Nanobody variants against mouse Dorip1

A tyrosine on a strand of mouse Dopamine receptor-interacting protein 1 (Dorip1) offers its broad ring to a nanobody, whose CDR2 and CDR3 loops both rest on it.

Target sequence: MKTLFEEIKASIKNNYNQDRSFWRPVLPWGGVFTIKAGRKAVSCTPLYVEIRLKNTCTIDGFLMLLYVILNENESFPRELSLHFGREFVDCFLYLMDTYSFTTVKLLWIWDKMEKQQYKSEVHKASLVIDLFGNEHDNFTKNLENLMSTIQGSYCSNWHCPTRVQEDQQRTISINPPQEIPHGNLIRLAVDELFCSKIELCEERGCGGLREFSQRVFCHGAPPFVVLNMQHWKPEDLAYVPYYLDLSDHKYLLEGATLFNKEEHHYSAAFQIDGHWMHYDGLRNVNLILLNKPPEFLLLSSLVYIRATEK

Starting nanobody: EVQLVESGGGLVQPGGSLRLSCAASGDTFSHYGMSWVRQAPGKGLEWVANISPSGGITEYVDSVRGRFTISRDNAKKSLYLQMNSLRAEDTAVYYCAKGWTYATYFDYRGQGTLVTVSS

This is the structural model for those sequences.
Amino acid sequence: MKTLFEEIKASIKNNYNQDRSFWRPVLPWGGVFTIKAGRKAVSCTPLYVEIRLKNTCTIDGFLMLLYVILNENESFPRELSLHFGREFVDCFLYLMDTYSFTTVKLLWIWDKMEKQQYKSEVHKASLVIDLFGNEHDNFTKNLENLMSTIQGSYCSNWHCPTRVQEDQQRTISINPPQEIPHGNLIRLAVDELFCSKIELCEERGCGGLREFSQRVFCHGAPPFVVLNMQHWKPEDLAYVPYYLDLSDHKYLLEGATLFNKEEHHYSAAFQIDGHWMHYDGLRNVNLILLNKPPEFLLLSSLVYIRATEK
Amino acid sequence: EVQLVESGGGLVQPGGSLRLSCAASGDTFSHYGMSWVRQAPGKGLEWVANISPSGGITEYVDSVRGRFTISRDNAKKSLYLQMNSLRAEDTAVYYCAKGWTYATYFDYRGQGTLVTVSS
């Protein structure tokens, strides 16, 4: 184990990523990591152990986005170290900077995922790790402290049995409105969740007016937010707001994750200068311009980065 | 962007009064419920009072009910705590915070203002 990590560090140091003209890393789906027993043979284990990663699409887009986020502002590595741990953030940045993509996925799997959340088995001297599943179990579950929000509400009727209520949510889920869609439906749905409002109290027999406070983040406004966009359509990408005002902070659109239901496959798209660039780790090493909403891809998540002071 | 600045603390004799103020920056003060919380020396945070965004609904911890009054002026972006009949047990650093939870889930807590009640 220690010899393995020493070899990884030496390989990383030799593969310096000098060409930043492609500013965003493009992670291939899956991965293979070869454990060599060359000069430092392990005396009581097989000479070769290979680790194969399969079905990593649930984390690939988010790992690329996390890398972009950590590089967006010099304060973000420090802020996110409070959540992810300093050692994780430092190691993650180093591995991404050096194109050690399979190793960074292993870092996430072993440091952030629970063993029951993935399948692993040894086959022909290979450890096969299979991440088949969903984005929540494999990635966004770990963001709950970062994404937790709370909204208080007050009913004007002194006799209301639920006069003062709190609504705490561990994730941010945005559902499409049931009315006929028009532009800015995503912004309206976000505002419905976050903004203060006054509504008729729904408590049976009450008749009062319920005043909702603006929703706030339980642990302060995070460097980024992930909106769960389950049930939105790919054509809604054309109406995704460039920015949102959340809890007195401005957040700027960075990207989205997309889900192909027939293939059970996640991909991602990055918003760059008003254009969507598609990343699919199964297909290519480059981002591909989206000229139109892709058929059969569902909007899964939106990612916004906190704008820091002007 | 929102900053909260508490003021109005000081030394006061038991039975005396103080009025704490909290000045908020930013344009959205009227959208939030607000709270006062306090921290006695060597103790954890204790919720004191809540006020709704409009100011129409208030709530108090039992130990201060009838003695303290929370209020707000949304035009001045200011939150107030009028403290009457002060007791030694009220000695603490007082903070204003966004939100109205009974827990310490407060976003944008200020630096606090010290209230000392002693003879």

That tyrosine is Tyr154, counting sequentially along each chain rather than by an antibody scheme. The target also presents Glu211 and Arg163 to CDR2, and Gln214 and Asp248 to CDR1. All structures and changes in binding here come from calculation, not experiment. Each variant carries mutations in the binder and is compared with the incumbent, the best design so far, from which it is made.

1. What does p.Asp27Val do in CDR1? The predicted effect is neutral, and the starting design remains the incumbent. Asp27 has no lasting contact with the target, and the valine variant cannot be placed reliably, so contacts offer no explanation.

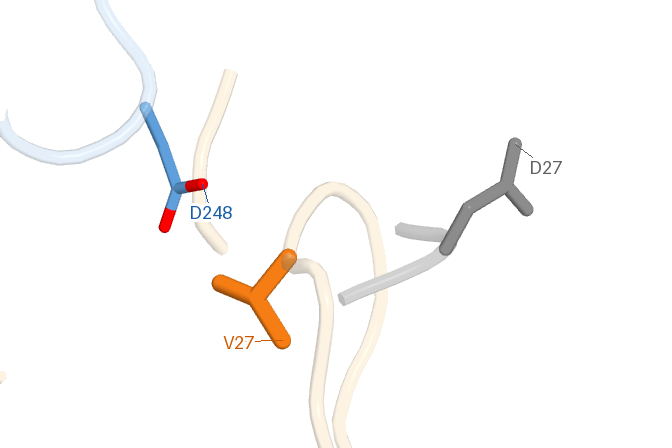
The p.Asp27Val site near target Asp248, with the old binder overlaid on the new pose, the old side chain gray, the new one orange and target residues blue. Each close-up shows one of several predicted models, with close polar atoms joined by dashes; the text follows the consensus of the predictions, so the two can differ.

2. How does p.Asp27Phe fare at the same position? The modelled interaction gets stronger, making this variant the incumbent. The ring lies against target Asp248, which gains a hydrogen bond to the backbone of binder Thr28 but loses its salt bridge to binder Lys98. Valine also removes the negative charge, without benefit, so the gain plausibly comes from the larger ring's reach.

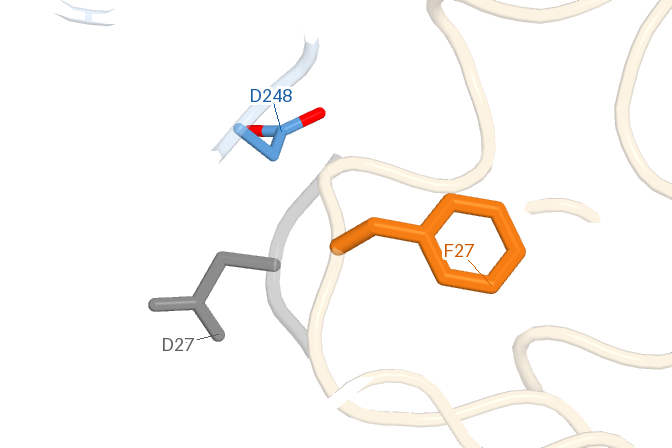
The p.Asp27Phe site beside target Asp248, with the old binder overlaid on the new pose.

3. What follows from p.Thr28Arg + p.Glu59Tyr, in CDR1 and CDR2? Predicted binding hardly changes, and neither mutation is kept. Arg28 replaces threonine's hydrogen bonds to target Asp248 with salt bridges to Asp245 and Asp248. Binder position 59 gives up packing on target Tyr154 and a salt bridge to Arg163, meeting Val164 instead. The gains and losses may cancel.

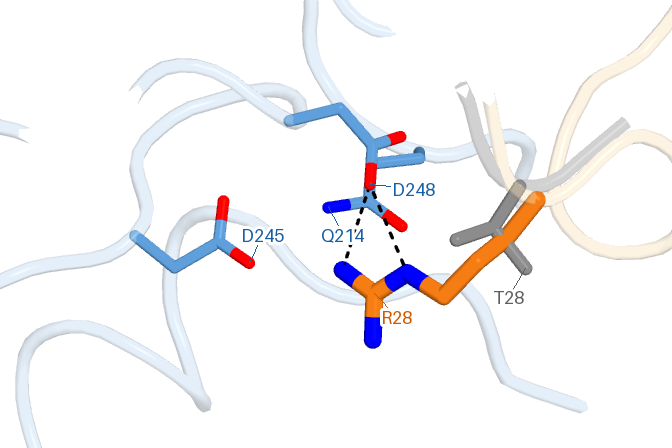
The p.Thr28Arg site with target Gln214, Asp245 and Asp248.

4. Does p.Glu59Val + p.Thr101Asp alter the picture? The calculation rates it about level with the incumbent, which stays. Like tyrosine, Val59 trades target Tyr154 and Arg163 for Val164. In CDR3, Thr101 only grazes target Ile150 and Glu166, and Asp101 finds no steady partner, so little seems to be at stake there in this design.

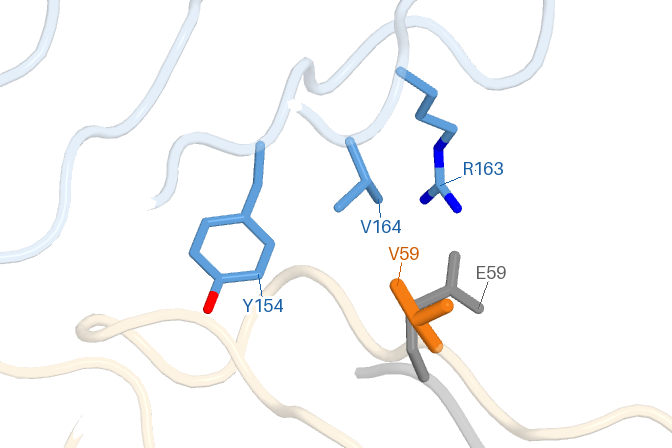
The p.Glu59Val site with target Tyr154, Arg163 and Val164.

5. What happens with p.Ser54Asn + p.Glu59Tyr, both in CDR2? This variant is expected to be a far weaker binder and is dropped. Ser54 hydrogen-bonds to target Glu211 through backbone and side chain, whereas the variant has no dependable pose. Because Tyr59 is tolerated in variant 3, suspicion falls on Asn54, which may fit the carboxylate less well than a small hydroxyl, though it is never tested alone.

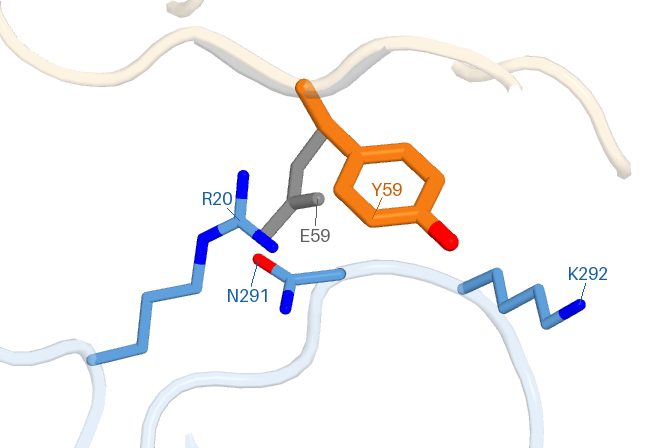
The p.Glu59Tyr site with target Arg20, Asn291 and Lys292, the old binder overlaid on the new pose.

6. How does CDR2 respond to p.Asn50Thr + p.Glu59Asp? The predicted effect is positive, and both mutations join Phe27 in the incumbent. Thr50 sits against target Tyr154, which asparagine only brushes. Asp59 keeps the charge but loses glutamate's packing and salt bridge, merely skimming target Arg163 and Val164 in this model. Threonine's methyl group may suit the aromatic ring, but the credit cannot be divided.

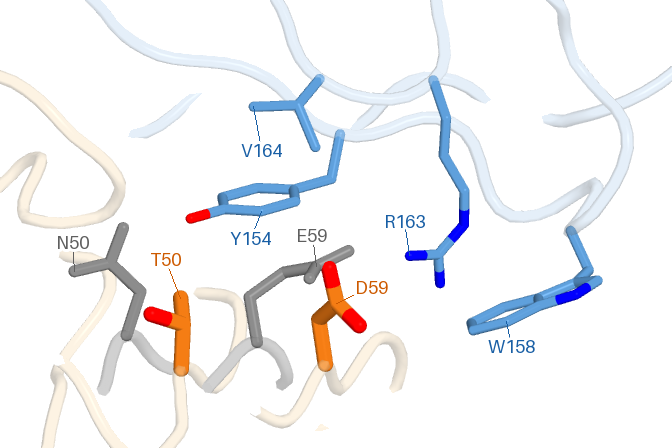
The p.Asn50Thr + p.Glu59Asp sites with target Tyr154, Trp158, Arg163 and Val164.

7. What is the effect of p.Asp59Gln + p.Tyr102Ala, spanning CDR2 and CDR3? The modelled interaction gets much weaker, so the incumbent stands. The binder loses both a negative charge near target Arg163 and a ring resting on target Val164, and no trustworthy arrangement of the complex emerges. Either loss, or their combination, could be responsible.

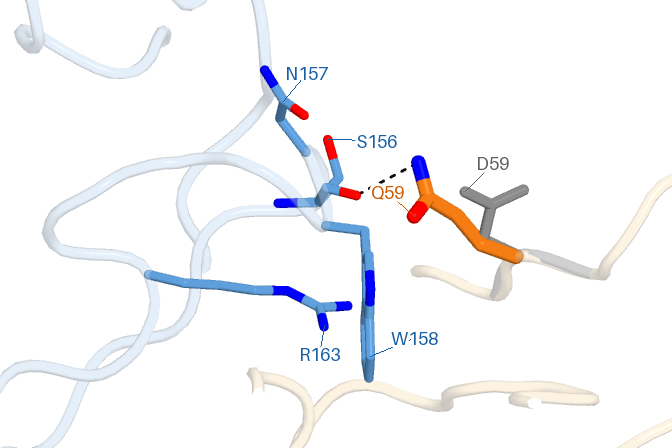
The p.Asp59Gln site with target Ser156, Asn157, Trp158 and Arg163, the old binder overlaid on the new pose.

8. What does removing a CDR1 hydroxyl through p.Tyr32Phe do? It is disfavored by the calculation and is not retained. Phenylalanine still lies against target Gln214, Val216 and Asp248, but cannot donate tyrosine's hydrogen bond to Asp248. That bond is the likeliest cause, although some CDR3 contacts also rearrange.

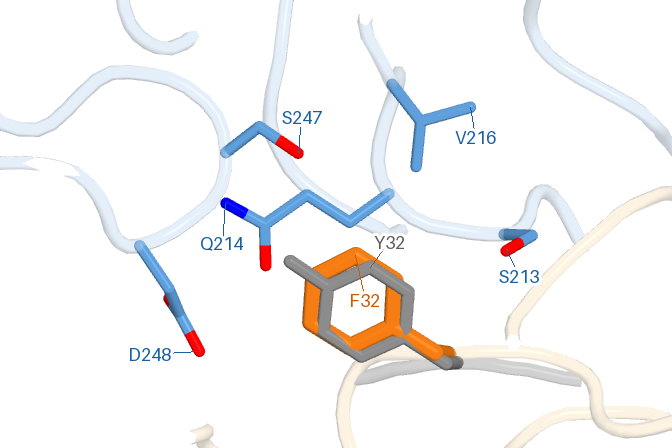
The p.Tyr32Phe site with target Gln214, Val216 and Asp248.

9. Where does p.Thr50Phe + p.Tyr102Glu lead? Expected binding is about the same, and the incumbent is unchanged. Phe50 leans on target Tyr154 as threonine does, while Glu102 gives up tyrosine's contact with target Val164 and approaches the like-charged Glu166. The pose shifts, and binder Trp100 gains packing against target Ile150 and Ser153, perhaps offsetting the repulsion.

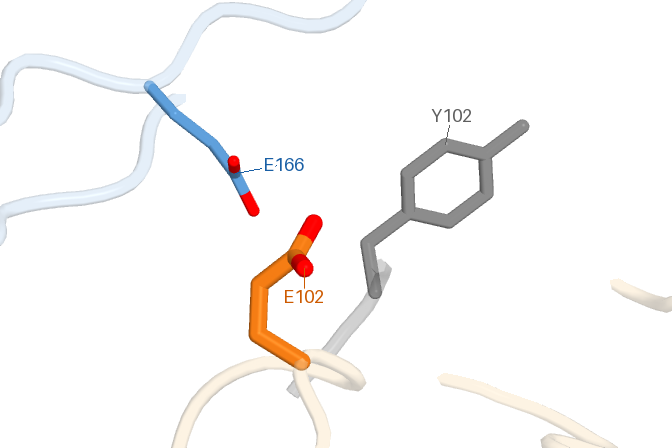
The p.Tyr102Glu site with target Glu166, the old binder overlaid on the new pose.

10. What about p.Thr50Trp + p.Thr58Asp in CDR2? The calculation shows no clear preference, so neither is carried forward. Trp50 maintains contact with target Tyr154, while Asp58 loses threonine's backbone hydrogen bond to target Arg163. New packing elsewhere may compensate. As in variant 9, position 50 accepts a ring without evident advantage.

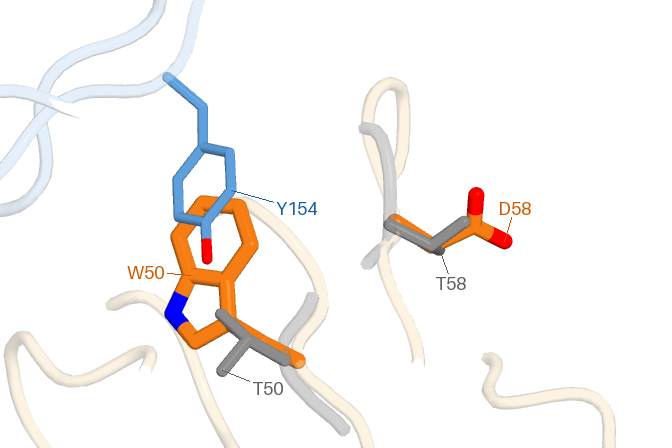
The p.Thr50Trp + p.Thr58Asp sites with target Tyr154.

11. How does CDR3 take p.Tyr102Pro + p.Ala103Gly? The variant is expected to be a far stronger binder and becomes the incumbent. Pro102 only grazes target Val164, where tyrosine packs, but Gly103 forms a backbone hydrogen bond to target Glu166, which alanine scarcely reaches. Binder Trp100 also gains contact with target Ser153, Glu211 and Phe212. Proline restricts the backbone and glycine permits unusual turns, so together they may reshape the loop to seat the tryptophan better.

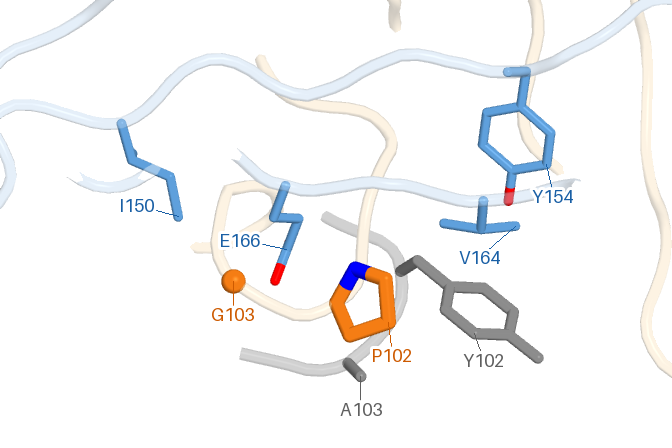
The p.Tyr102Pro + p.Ala103Gly sites with target Ile150, Tyr154, Val164 and Glu166.

12. What comes of p.Asp59Met in CDR2? The predicted effect is strongly negative, and aspartate stays. In the current incumbent, Asp59 nestles against target Tyr154 and Trp158 and forms a salt bridge with Arg163. Methionine is longer and uncharged, and the variant has no reliable pose. Since variants 3 and 4 tolerate losing the acid, its apparent importance may depend on the surrounding design.

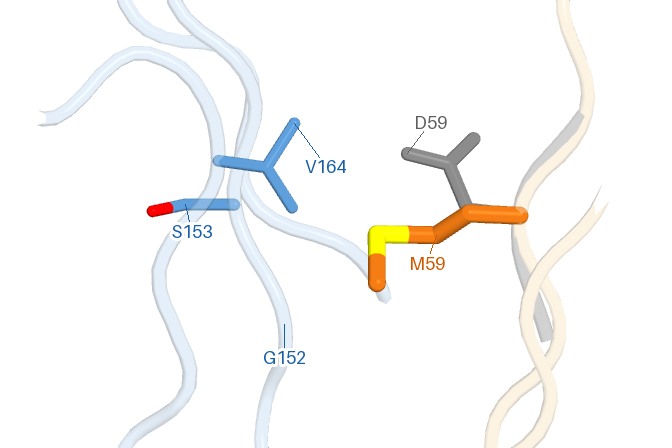
The p.Asp59Met site with target Gly152, Ser153 and Val164, the old binder overlaid on the new pose.

13. And an aromatic side chain there, p.Asp59Trp? The calculation heavily disfavors it, leaving the incumbent in place. Tryptophan could in principle stack with the target's nearby rings, but the model settles on no convincing placement. Added bulk and the missing charge opposite target Arg163 are both plausible causes.

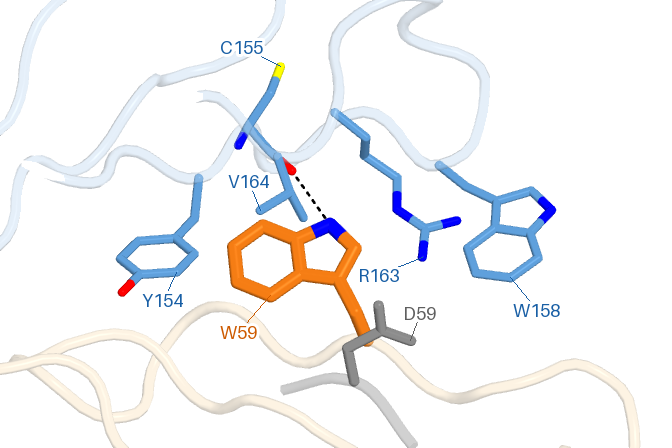
The p.Asp59Trp site with target Tyr154, Trp158, Arg163 and Val164.

14. What does p.Thr28Asn + p.Tyr32Glu do in CDR1? The modelled interaction probably gets weaker, and the pair is not adopted. Asn28 keeps the backbone hydrogen bond to target Asp248 but loses the side-chain bond. Glu32 hydrogen-bonds to target Gln214, yet leaves Val216 and puts a negative charge beside Asp248, which also loses contact with binder Phe27. Both mutations may therefore disturb the fit around this aspartate.

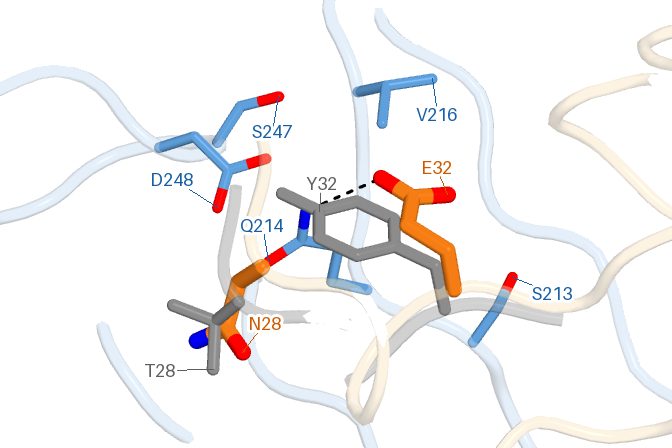
The p.Thr28Asn + p.Tyr32Glu sites with target Ser213, Gln214, Val216 and Asp248.

The best design overall is variant 11, carrying p.Asp27Phe + p.Asn50Thr + p.Glu59Asp + p.Tyr102Pro + p.Ala103Gly. It is predicted to bind far more strongly than the start, with a confidently modelled interface.

Its sequence: EVQLVESGGGLVQPGGSLRLSCAASGFTFSHYGMSWVRQAPGKGLEWVATISPSGGITDYVDSVRGRFTISRDNAKKSLYLQMNSLRAEDTAVYYCAKGWTPGTYFDYRGQGTLVTVSS

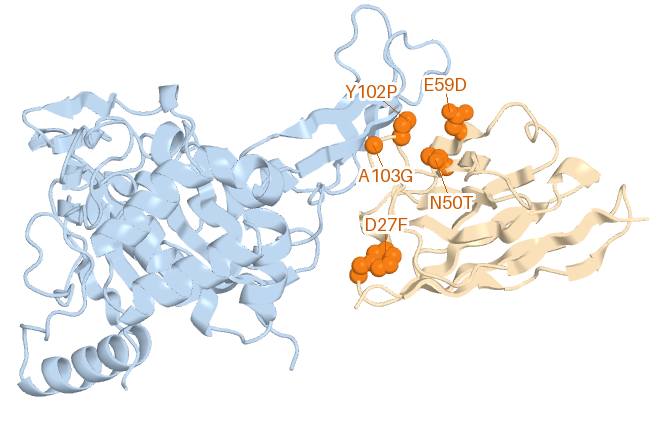
The whole final complex, with the target pale blue, the binder pale orange and side chains that differ from the start as orange spheres.

The predictions favor a CDR1 that surrounds target Asp248 with an aromatic ring at binder position 27 and hydrogen-bond donors at Thr28 and Tyr32. In CDR2, they favor small hydroxyl side chains at 52 and 54 facing target Glu211, and Thr50 against target Tyr154 together with a short acid at 59 beside target Arg163. In CDR3, the preferred arrangement pairs Pro102 with Gly103, bonding the backbone to target Glu166 while binder Trp100 spreads across the strands bearing target Tyr154 and Phe212.

The same predictions argue against removing the binder's Tyr32 hydroxyl, against methionine or tryptophan at 59 in the final design, and more tentatively against an acid at 32 or asparagine at 54. Large rings at 50 bring no computed gain in the pairs tried.